Mutating a minibinder against N-acetylglutamate synthase

The target is N-acetylglutamate synthase from a Saprospiraceae bacterium: MEPIDYHGKIFRSVTNDGPGDVDGETRFFYHQKDHYLWGHYAGGQIQAGVLIGVVEKDSSLKFNYCHYDQRGYKKSGVCHSVPVLKSGRLTMHEEWEWTDGVTGKGTSVLEEIK

The starting binder is: QEALDAVLDADAEDFPEEVADAIGIEIFEGEVGGRRVPILRLTDKDTGKVYEFPLPDDDDDDAAAVFQRIAEALLEVAQAYRERLLQ

The two are predicted to dock like this:
């Protein structure tokens, strides 16, 4: 109902559950044109990461991600990310799964920062 | 503990401009085989190298494989830039 424009939004990780690399130092930089989403992230255990995918009609996201960790290992996965607006604060509630480099799945919550 | 270590080691003001300065991304309407398709153009701003990827339709069975290839190209450009800064 309320479409979200992700272009220029920055997120930080708030919670993580499962065998992921993301922590509270990781920053995510999102961009959007039409229904295409892309971004990059870094910080904590992540040297460099990128994501690309689509914005669904309900503003949820489906994307592929790929990053190098601080040991130089490359890992890839997929993510489904659902927005929640609460008291004017945007959070993204994510279910992710590794597809290459490692196995496992988990959840996370990101929070928009300005 | 991890948060404390990250605070001691990280400099947050460098992250956004570092990667954004290195990578150009544009999405525009192109034509492949007489069909109008969206094209993603990735530019490595340091080298000037350009990559172009037709973006998949909603009903393409291999859409995830295409996005994976694009993510890998984006990652290589981002990583190369980061390595140059660390020299």
């Amino acid at each position: 109902m309320e479409p979200i424009d992700y272009h220029g939004k920055i997120f930080r990780s708030v919670t993580n559950d499962g065998p992921g690399d993301v922590d509270g130092e990781t920053r995510f930089f999102y961009h959007q044109k039409d229904h295409y989403l892309w971004g990059h992230y870094a910080g904590g255990q992540i040297q460099a990461g990128v994501l690309i995918g689509v914005v669904e009609k309900d503003s949820s996201l489906k994307f592929n991600y790929c990053h190098y960790d601080q040991r130089g290992y490359k890992k890839s996965g997929v993510c489904h990310s659902v927005p929640v607006l609460k008291s004017g604060r945007l959070t993204m509630h994510e279910e992710w799964e590794w597809t290459d480099g490692v196995t496992g799945k988990g959840t996370s919550v990101l929070e928009e920062i300005k | 503990q991890e948060a404390l270590d990250a605070v001691l080691d990280a400099d947050a003001e460098d992250f956004p401009e570092e990667v954004a300065d290195a990578i150009g991304i544009e999405i525009f309407e192109g034509e492949v085989g007489g069909r109008r398709v969206p094209i993603l153009r990735l530019t490595d701003k340091d080298t000037g190298k350009v990559y172009e990827f037709p973006l998949p339709d909603d009903d393409d069975d291999d859409a995830a494989a295409v996005f994976q290839r694009i993510a890998e190209a984006l990652l290589e450009v981002a990583q190369a830039y980061r390595e140059r800064l660390l020299q």

All structures and binding effects here are computed predictions, not measurements.

If the binder carried A64P, Q68S and R82A, would predicted binding get stronger? In its second helix, A64 grazes target N64, Q68 hydrogen-bonds to target N64 and S76, and R82 to the backbone of target Q47. No, it would weaken. Those hydrogen bonds vanish and the binder shifts, probably because the shorter side chains cannot reach their partners.

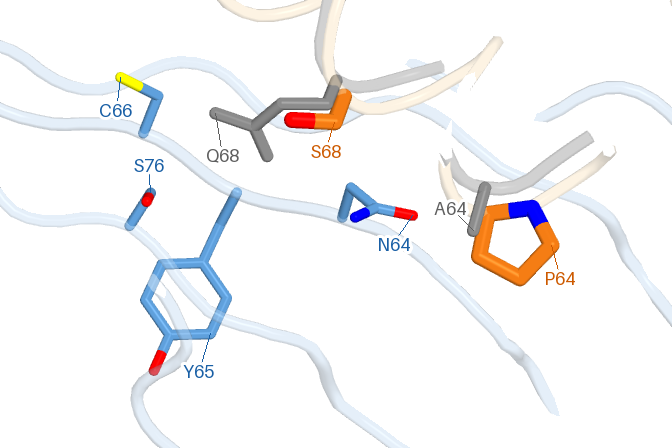
Q68S and A64P near target N64 and S76, with old side chains gray, new ones orange and target residues blue. Here and below, any dashes link polar atoms that lie close in one sampled model; a bond that most other predictions lack is treated as absent in the text.

Do L55Q and Q79W strengthen the modelled hold? Binder L55, in a loop, rests on target Y36, while Q79 hydrogen-bonds to target Q47 and leans on Y68. No, predicted binding gets weaker. Q55 keeps its contact and W79 lies against target Q47, A48 and Y68, but the added bulk may not repay the lost hydrogen bond.

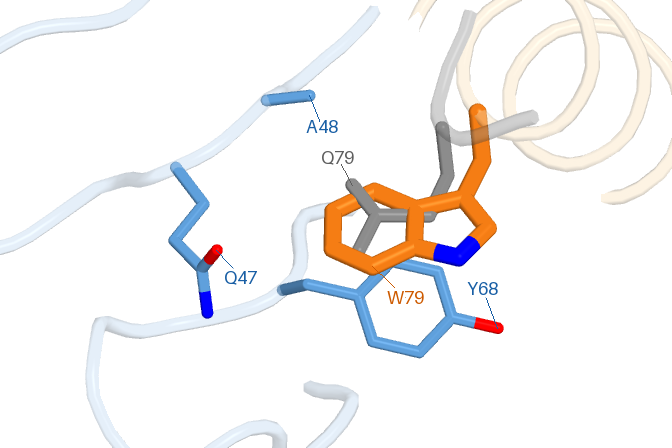
Q79W beside target Q47, A48 and Y68.

Can I order E2D, I27M, L75Y and Q79L without expecting to lose binding? Binder E2 has no lasting contact, I27 meets target K33 and Y36, Q79 bonds to target Q47, and L75 nestles among target A48, G49, V50, C66, H67, Y68 and K74. No, binding likely drops sharply. No reliable complex emerges. Tyrosine may overfill the leucine's site, though any of the four could contribute.

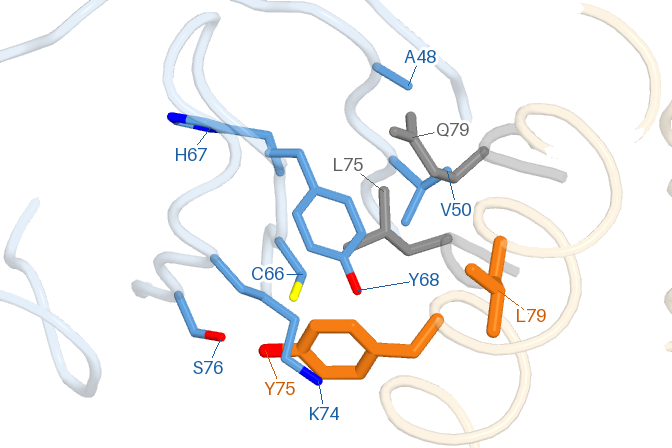
L75Y and Q79L laid onto the earlier design's pose, near target V50, C66 and Y68.

What is the expected outcome of A6L, F15R, F67M and I70M? In the binder, A6 is free of the target, F15 touches target F29, F67 covers target I52, G53, V54 and N64, and I70 meets I52. Binding is likely much impaired. The binder moves, R15 loses its partner and M67 misses target V54. Flexible methionine may cover this patch less well than a flat ring.

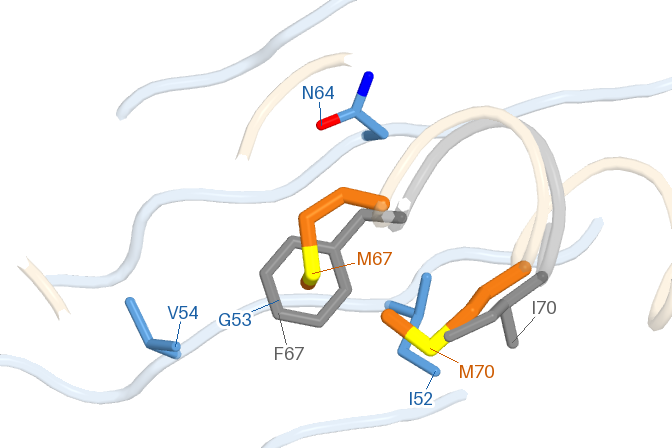
F67M and I70M beside target I52, G53, V54 and N64.

With A6S, A10E, F15Y and E76S, would predicted binding get stronger? Neither binder alanine holds a contact, F15 touches target F29, and E76 hydrogen-bonds to target Y68. No, it would stay about the same. None of the new residues engages the target steadily, suggesting that both lost contacts are dispensable.

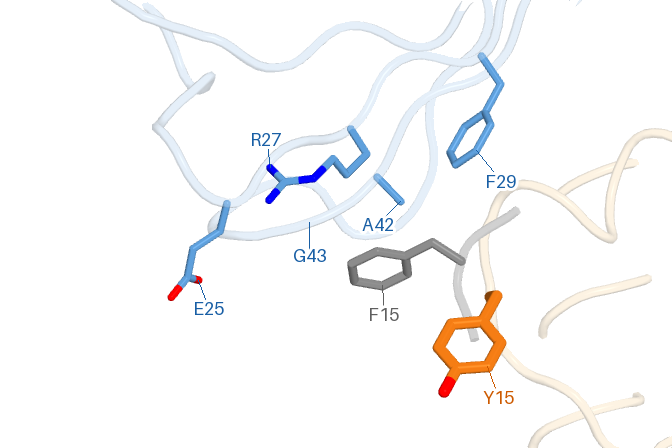
F15Y with target R27, F29 and A42.

Do F67L, Q68T, I70L and R82L tighten the predicted grip? In the binder's second helix, F67 and I70 share target I52, Q68 bonds to target N64 and S76, and R82 to target Q47. No, it gets far weaker, and the model cannot place the binder with confidence. Losing a ring and two hydrogen-bonding side chains together may be too much.

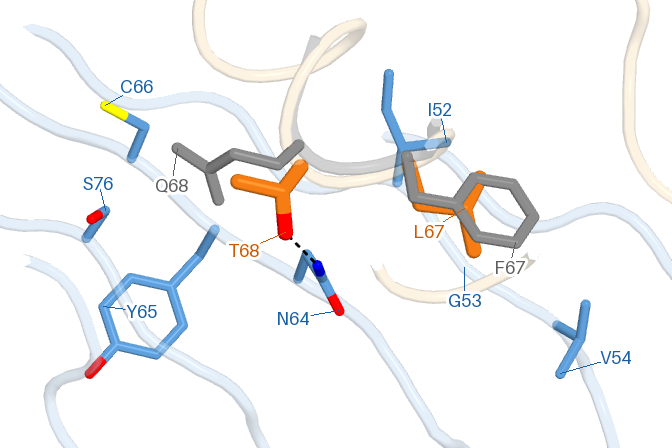
F67L and Q68T near target I52, V54, N64 and S76.

Can I order P56E alone and expect to keep binding? This binder loop proline only brushes target Y36. No, binding likely falls steeply, with no dependable complex predicted. So faint a contact does not explain this. Proline's rigid backbone may be holding the loop in shape.

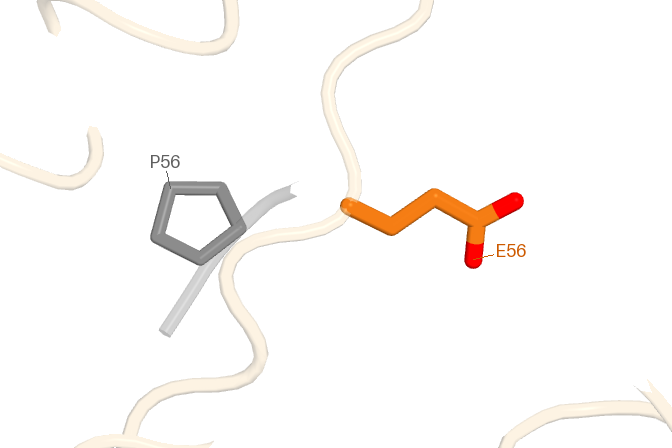
P56E, with no target residue close enough to draw.

How should A3N, L55F, F67N and R82W compare with the best design so far, still the starting binder? Binder A3 makes no steady contact, L55 meets target Y36, F67 covers the patch around target I52, and R82 bonds to target Q47. Predicted binding is much poorer, and the binder's placement is uncertain. Small, polar asparagine seems a poor cover for that largely nonpolar patch, though it is not tested alone.

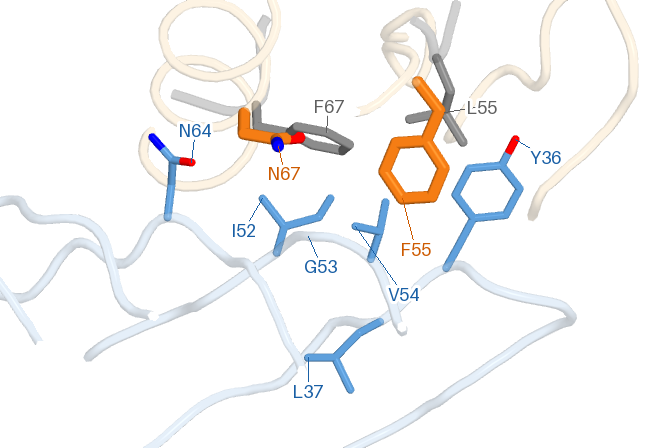
F67N and L55F near target Y36, I52 and V54.

If the binder carried I25V, would predicted binding get stronger? I25, in its first strand, lies against target W38. Yes, it would, and this mutant becomes the best design so far. Valine touches the same tryptophan with one carbon fewer, so the contacts leave the gain unexplained.

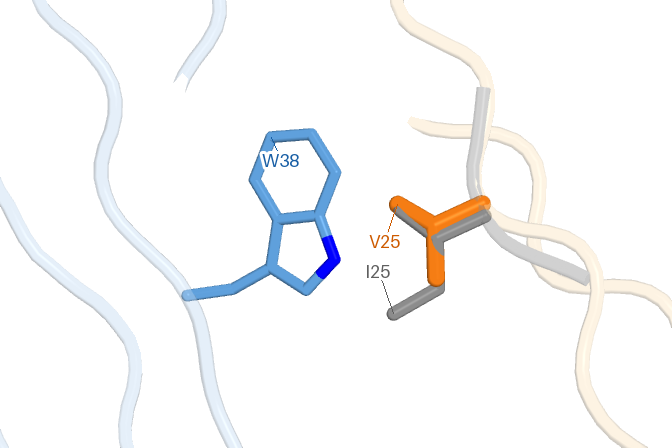
I25V beside target W38.

Do A12V, E17R and F67Y strengthen the modelled hold? Binder A12 has no regular partner, E17 touches target F29, and F67 covers target I52 through V54 and N64. Yes, predicted binding strengthens, and all three carry forward. R17 and Y67 keep those contacts, while binder P16 trades target F29 for R27, H40 and Y41. A better seated first helix may be responsible, but no single mutation can be credited.

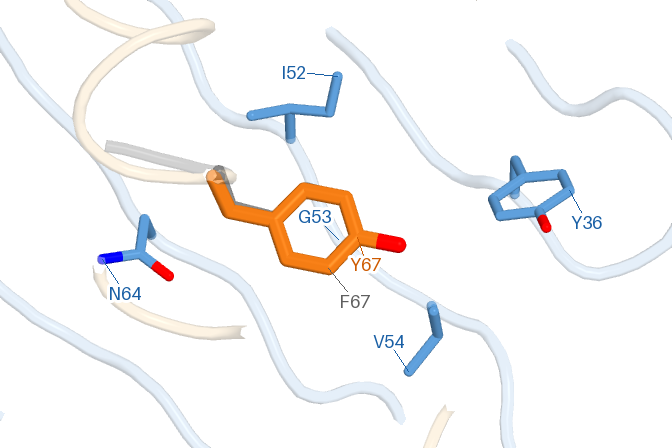
F67Y near target Y36, I52, V54 and N64.

Can I order V25I, P38R and L75W without expecting a loss? Binder V25 meets target W38, P38 in the second strand skims target Y36, and L75 sits in its site around target V50 and C66. No, binding likely drops heavily, and no convincing complex forms. Isoleucine at 25 worked in the starting binder, so suspicion falls on the bulky tryptophan or the lost proline.

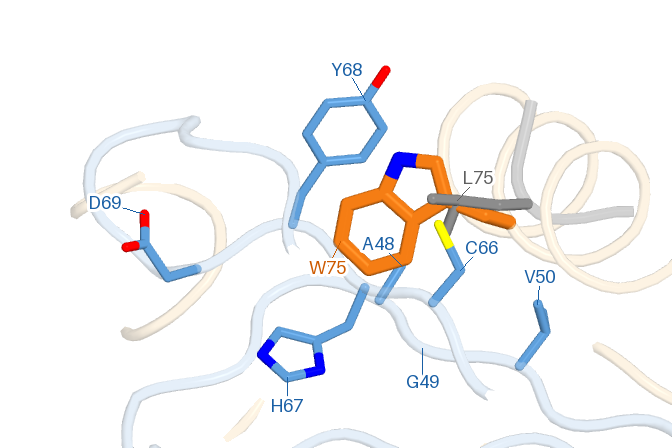
L75W laid onto the earlier design's pose, near target V50, C66 and Y68.

What is predicted for A64Y, Y67N, L75I and Q79M? Along the binder's second helix, A64 grazes target N64, Y67 covers the target's I52 patch, L75 fills its site by target V50, and Q79 bonds to target Q47. Binding is likely far worse, with no trustworthy placement. The ring at 67 is gone again, and isoleucine, which branches nearer the backbone, may fit differently from leucine.

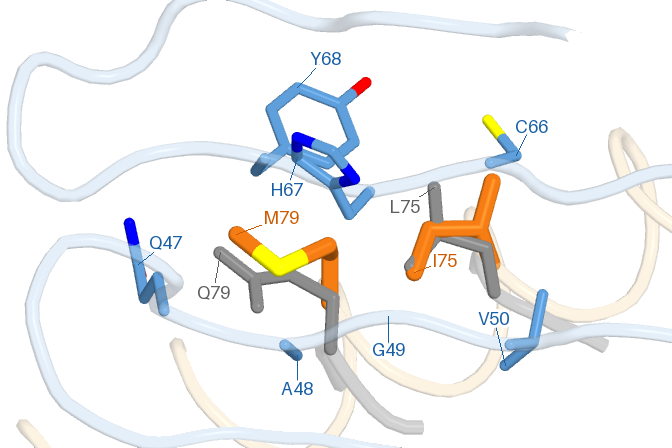
L75I and Q79M near target Q47, V50, C66 and Y68.

With I23V, L40V, L75A and R82F, would predicted binding get stronger? Binder strand residues I23 and L40 lightly touch target H40 and I52 respectively, L75 occupies its usual site, and R82 rests on target Q47. No, it would weaken. F82 adds target A48, but A75 reaches only target C66 and Y68, probably leaving the site underfilled.

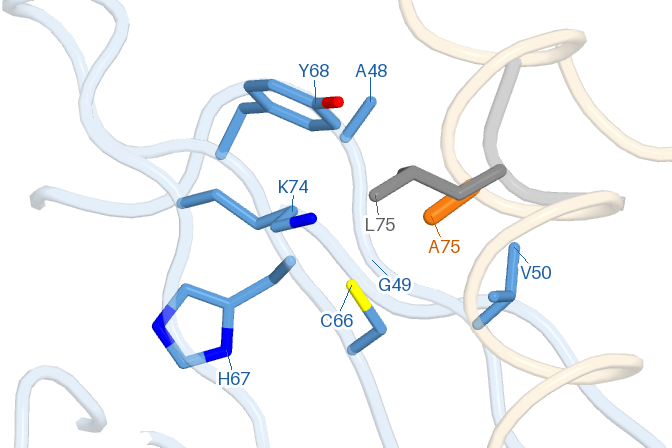
L75A among target A48, V50, C66, Y68 and K74.

Do P16L, R17E, V25I and L74Y improve the modelled hold? Binder P16 touches target R27, H40, Y41 and A42, R17 meets target F29, V25 target W38, and L74 target H40 and V50. Yes, predicted binding strengthens, and all four are kept. L16 gains target F29 and a backbone hydrogen bond to H40. Y74 lies on target W38, G39 and V50, hydrogen-bonding to H40 and the G39 backbone. These two plausibly drive the gain, since the others merely restore starting residues.

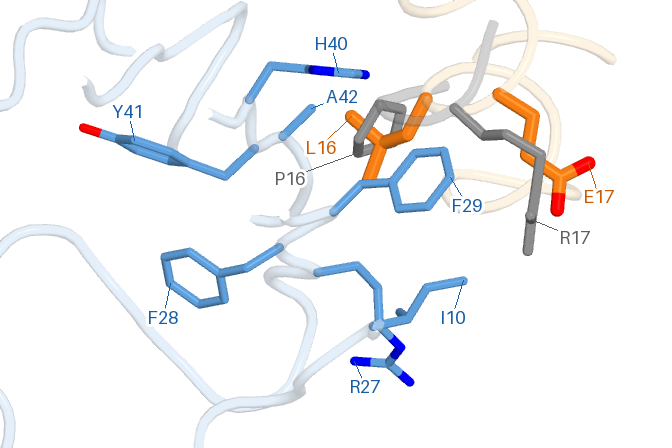
P16L and R17E near target R27, F29, H40 and Y41.

Can I order L4Y, L16Q and L40I and expect binding to hold? Binder L4 has no stable contact, L16 spans target R27, F29, H40 and Y41, and L40 grazes target I52. No, binding likely drops. Q16 keeps only target F29 and H40, and binder Y74 loses its bond to H40. Polar glutamine probably suits this aromatic surface less well than leucine.

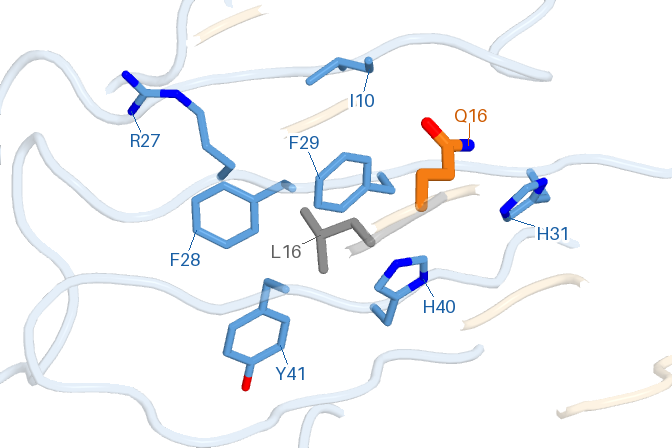
L16Q near target R27, F29, H40 and Y41.

What should I expect from V12I, E13T and L16S? In the binder's first helix, V12 touches target R27, A42 and G43, E13 forms a salt bridge with R27, and L16 spans R27, F29, H40 and Y41. Binding is likely impaired. I12 trades target A42 and G43 for F29, the salt bridge disappears, and S16 retains only F29. Lost charge pairing and thinner packing may both matter.

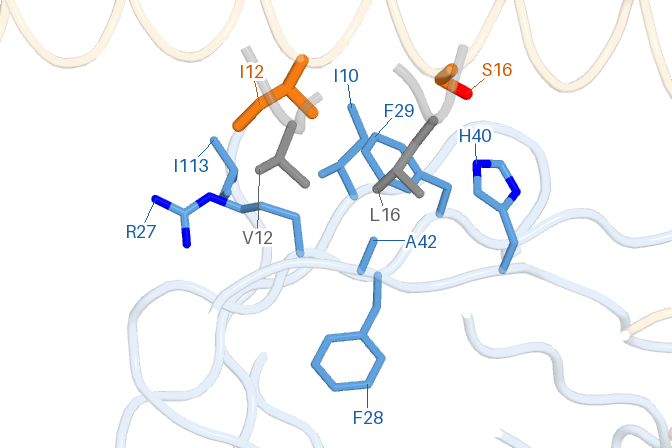
L16S and V12I near target R27, F29, H40 and A42.

If the binder carried Q68Y and R82Q, would predicted binding get stronger? Its Q68 now only brushes target N64, and R82 rests on target Q47. No, it would weaken greatly. The new tyrosine hydrogen-bonds to target D100 and the glutamine to the backbone of target Q47, yet binder V12 and F15 leave target A42. The new bonds may come at the expense of the first helix's fit.

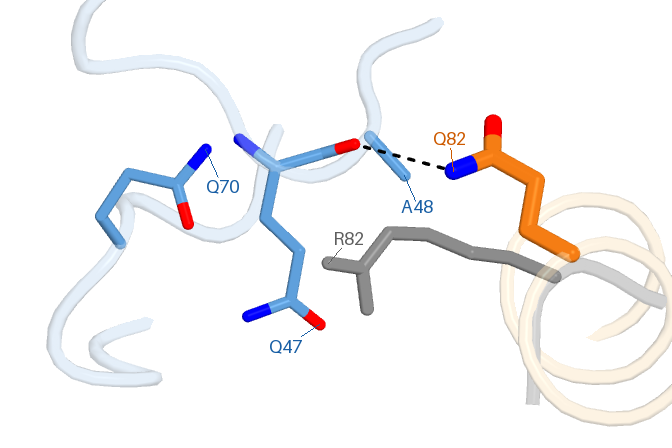
R82Q beside target Q47, A48 and Q70.

Do V19L and E72D strengthen the modelled hold? Binder V19 lies against target H40, and E72 just reaches target C66 and K74. Yes, predicted binding strengthens, and both are kept. L19 stays on H40, D72 takes over from binder E76 in a salt bridge with target K74, and binder A64 gains a backbone hydrogen bond to target N64. The shorter acid may be better placed, though leucine could also contribute.

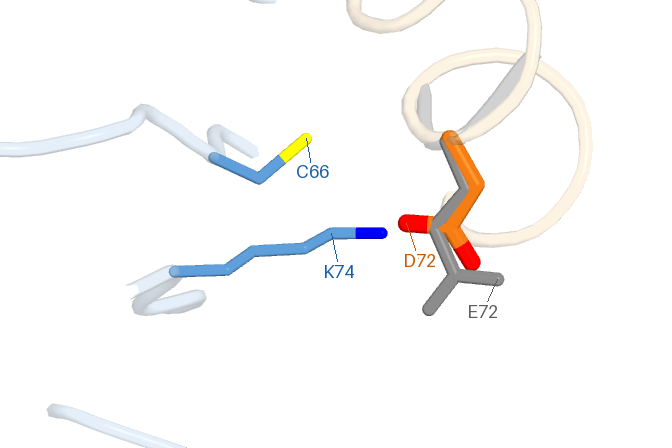
E72D beside target C66 and K74.

This mutant is the best overall, with a confidently modelled interface and far better predicted binding than the start: QEALDAVLDADVEDFLEELADAIGIEIFEGEVGGRRVPILRLTDKDTGKVYEFPLPDDDDDDAAAVYQRIADAYLEVAQAYRERLLQ

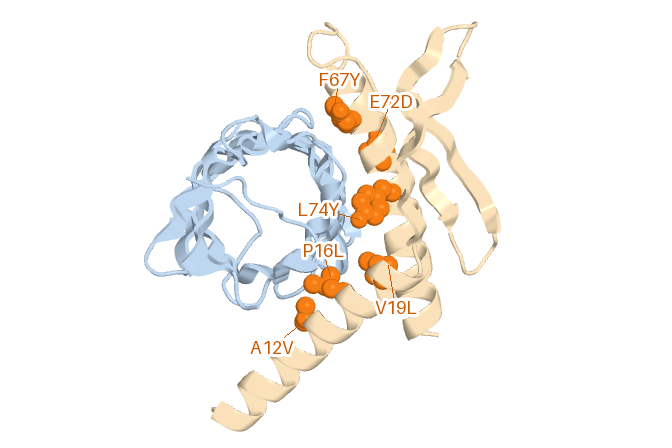
The final complex, target pale blue and binder pale orange, with side chains that differ from the start as orange spheres.

What does this target want from a binder? On the second helix, the predictions favor an aromatic ring at 67 over target I52 through V54, leucine at 75 between target V50, C66 and Y68, and tyrosine at 74 bonding to target G39 and H40. Around these they favor aspartate at 72 for target K74, glutamines at 68 and 79 for target N64 and Q47, and arginine at 82, also by Q47.

On the first helix, they favor leucines at 16 and 19 against target H40, valine at 12 by target A42, and glutamate at 13 opposite target R27. Nonpolar side chains at binder 25, 27 and 55 cover target W38 and Y36.

The predictions argue against replacing binder P56, removing the ring at 67, resizing L75 or making 16 polar. Of these warnings, only the first rests on a mutation tested alone.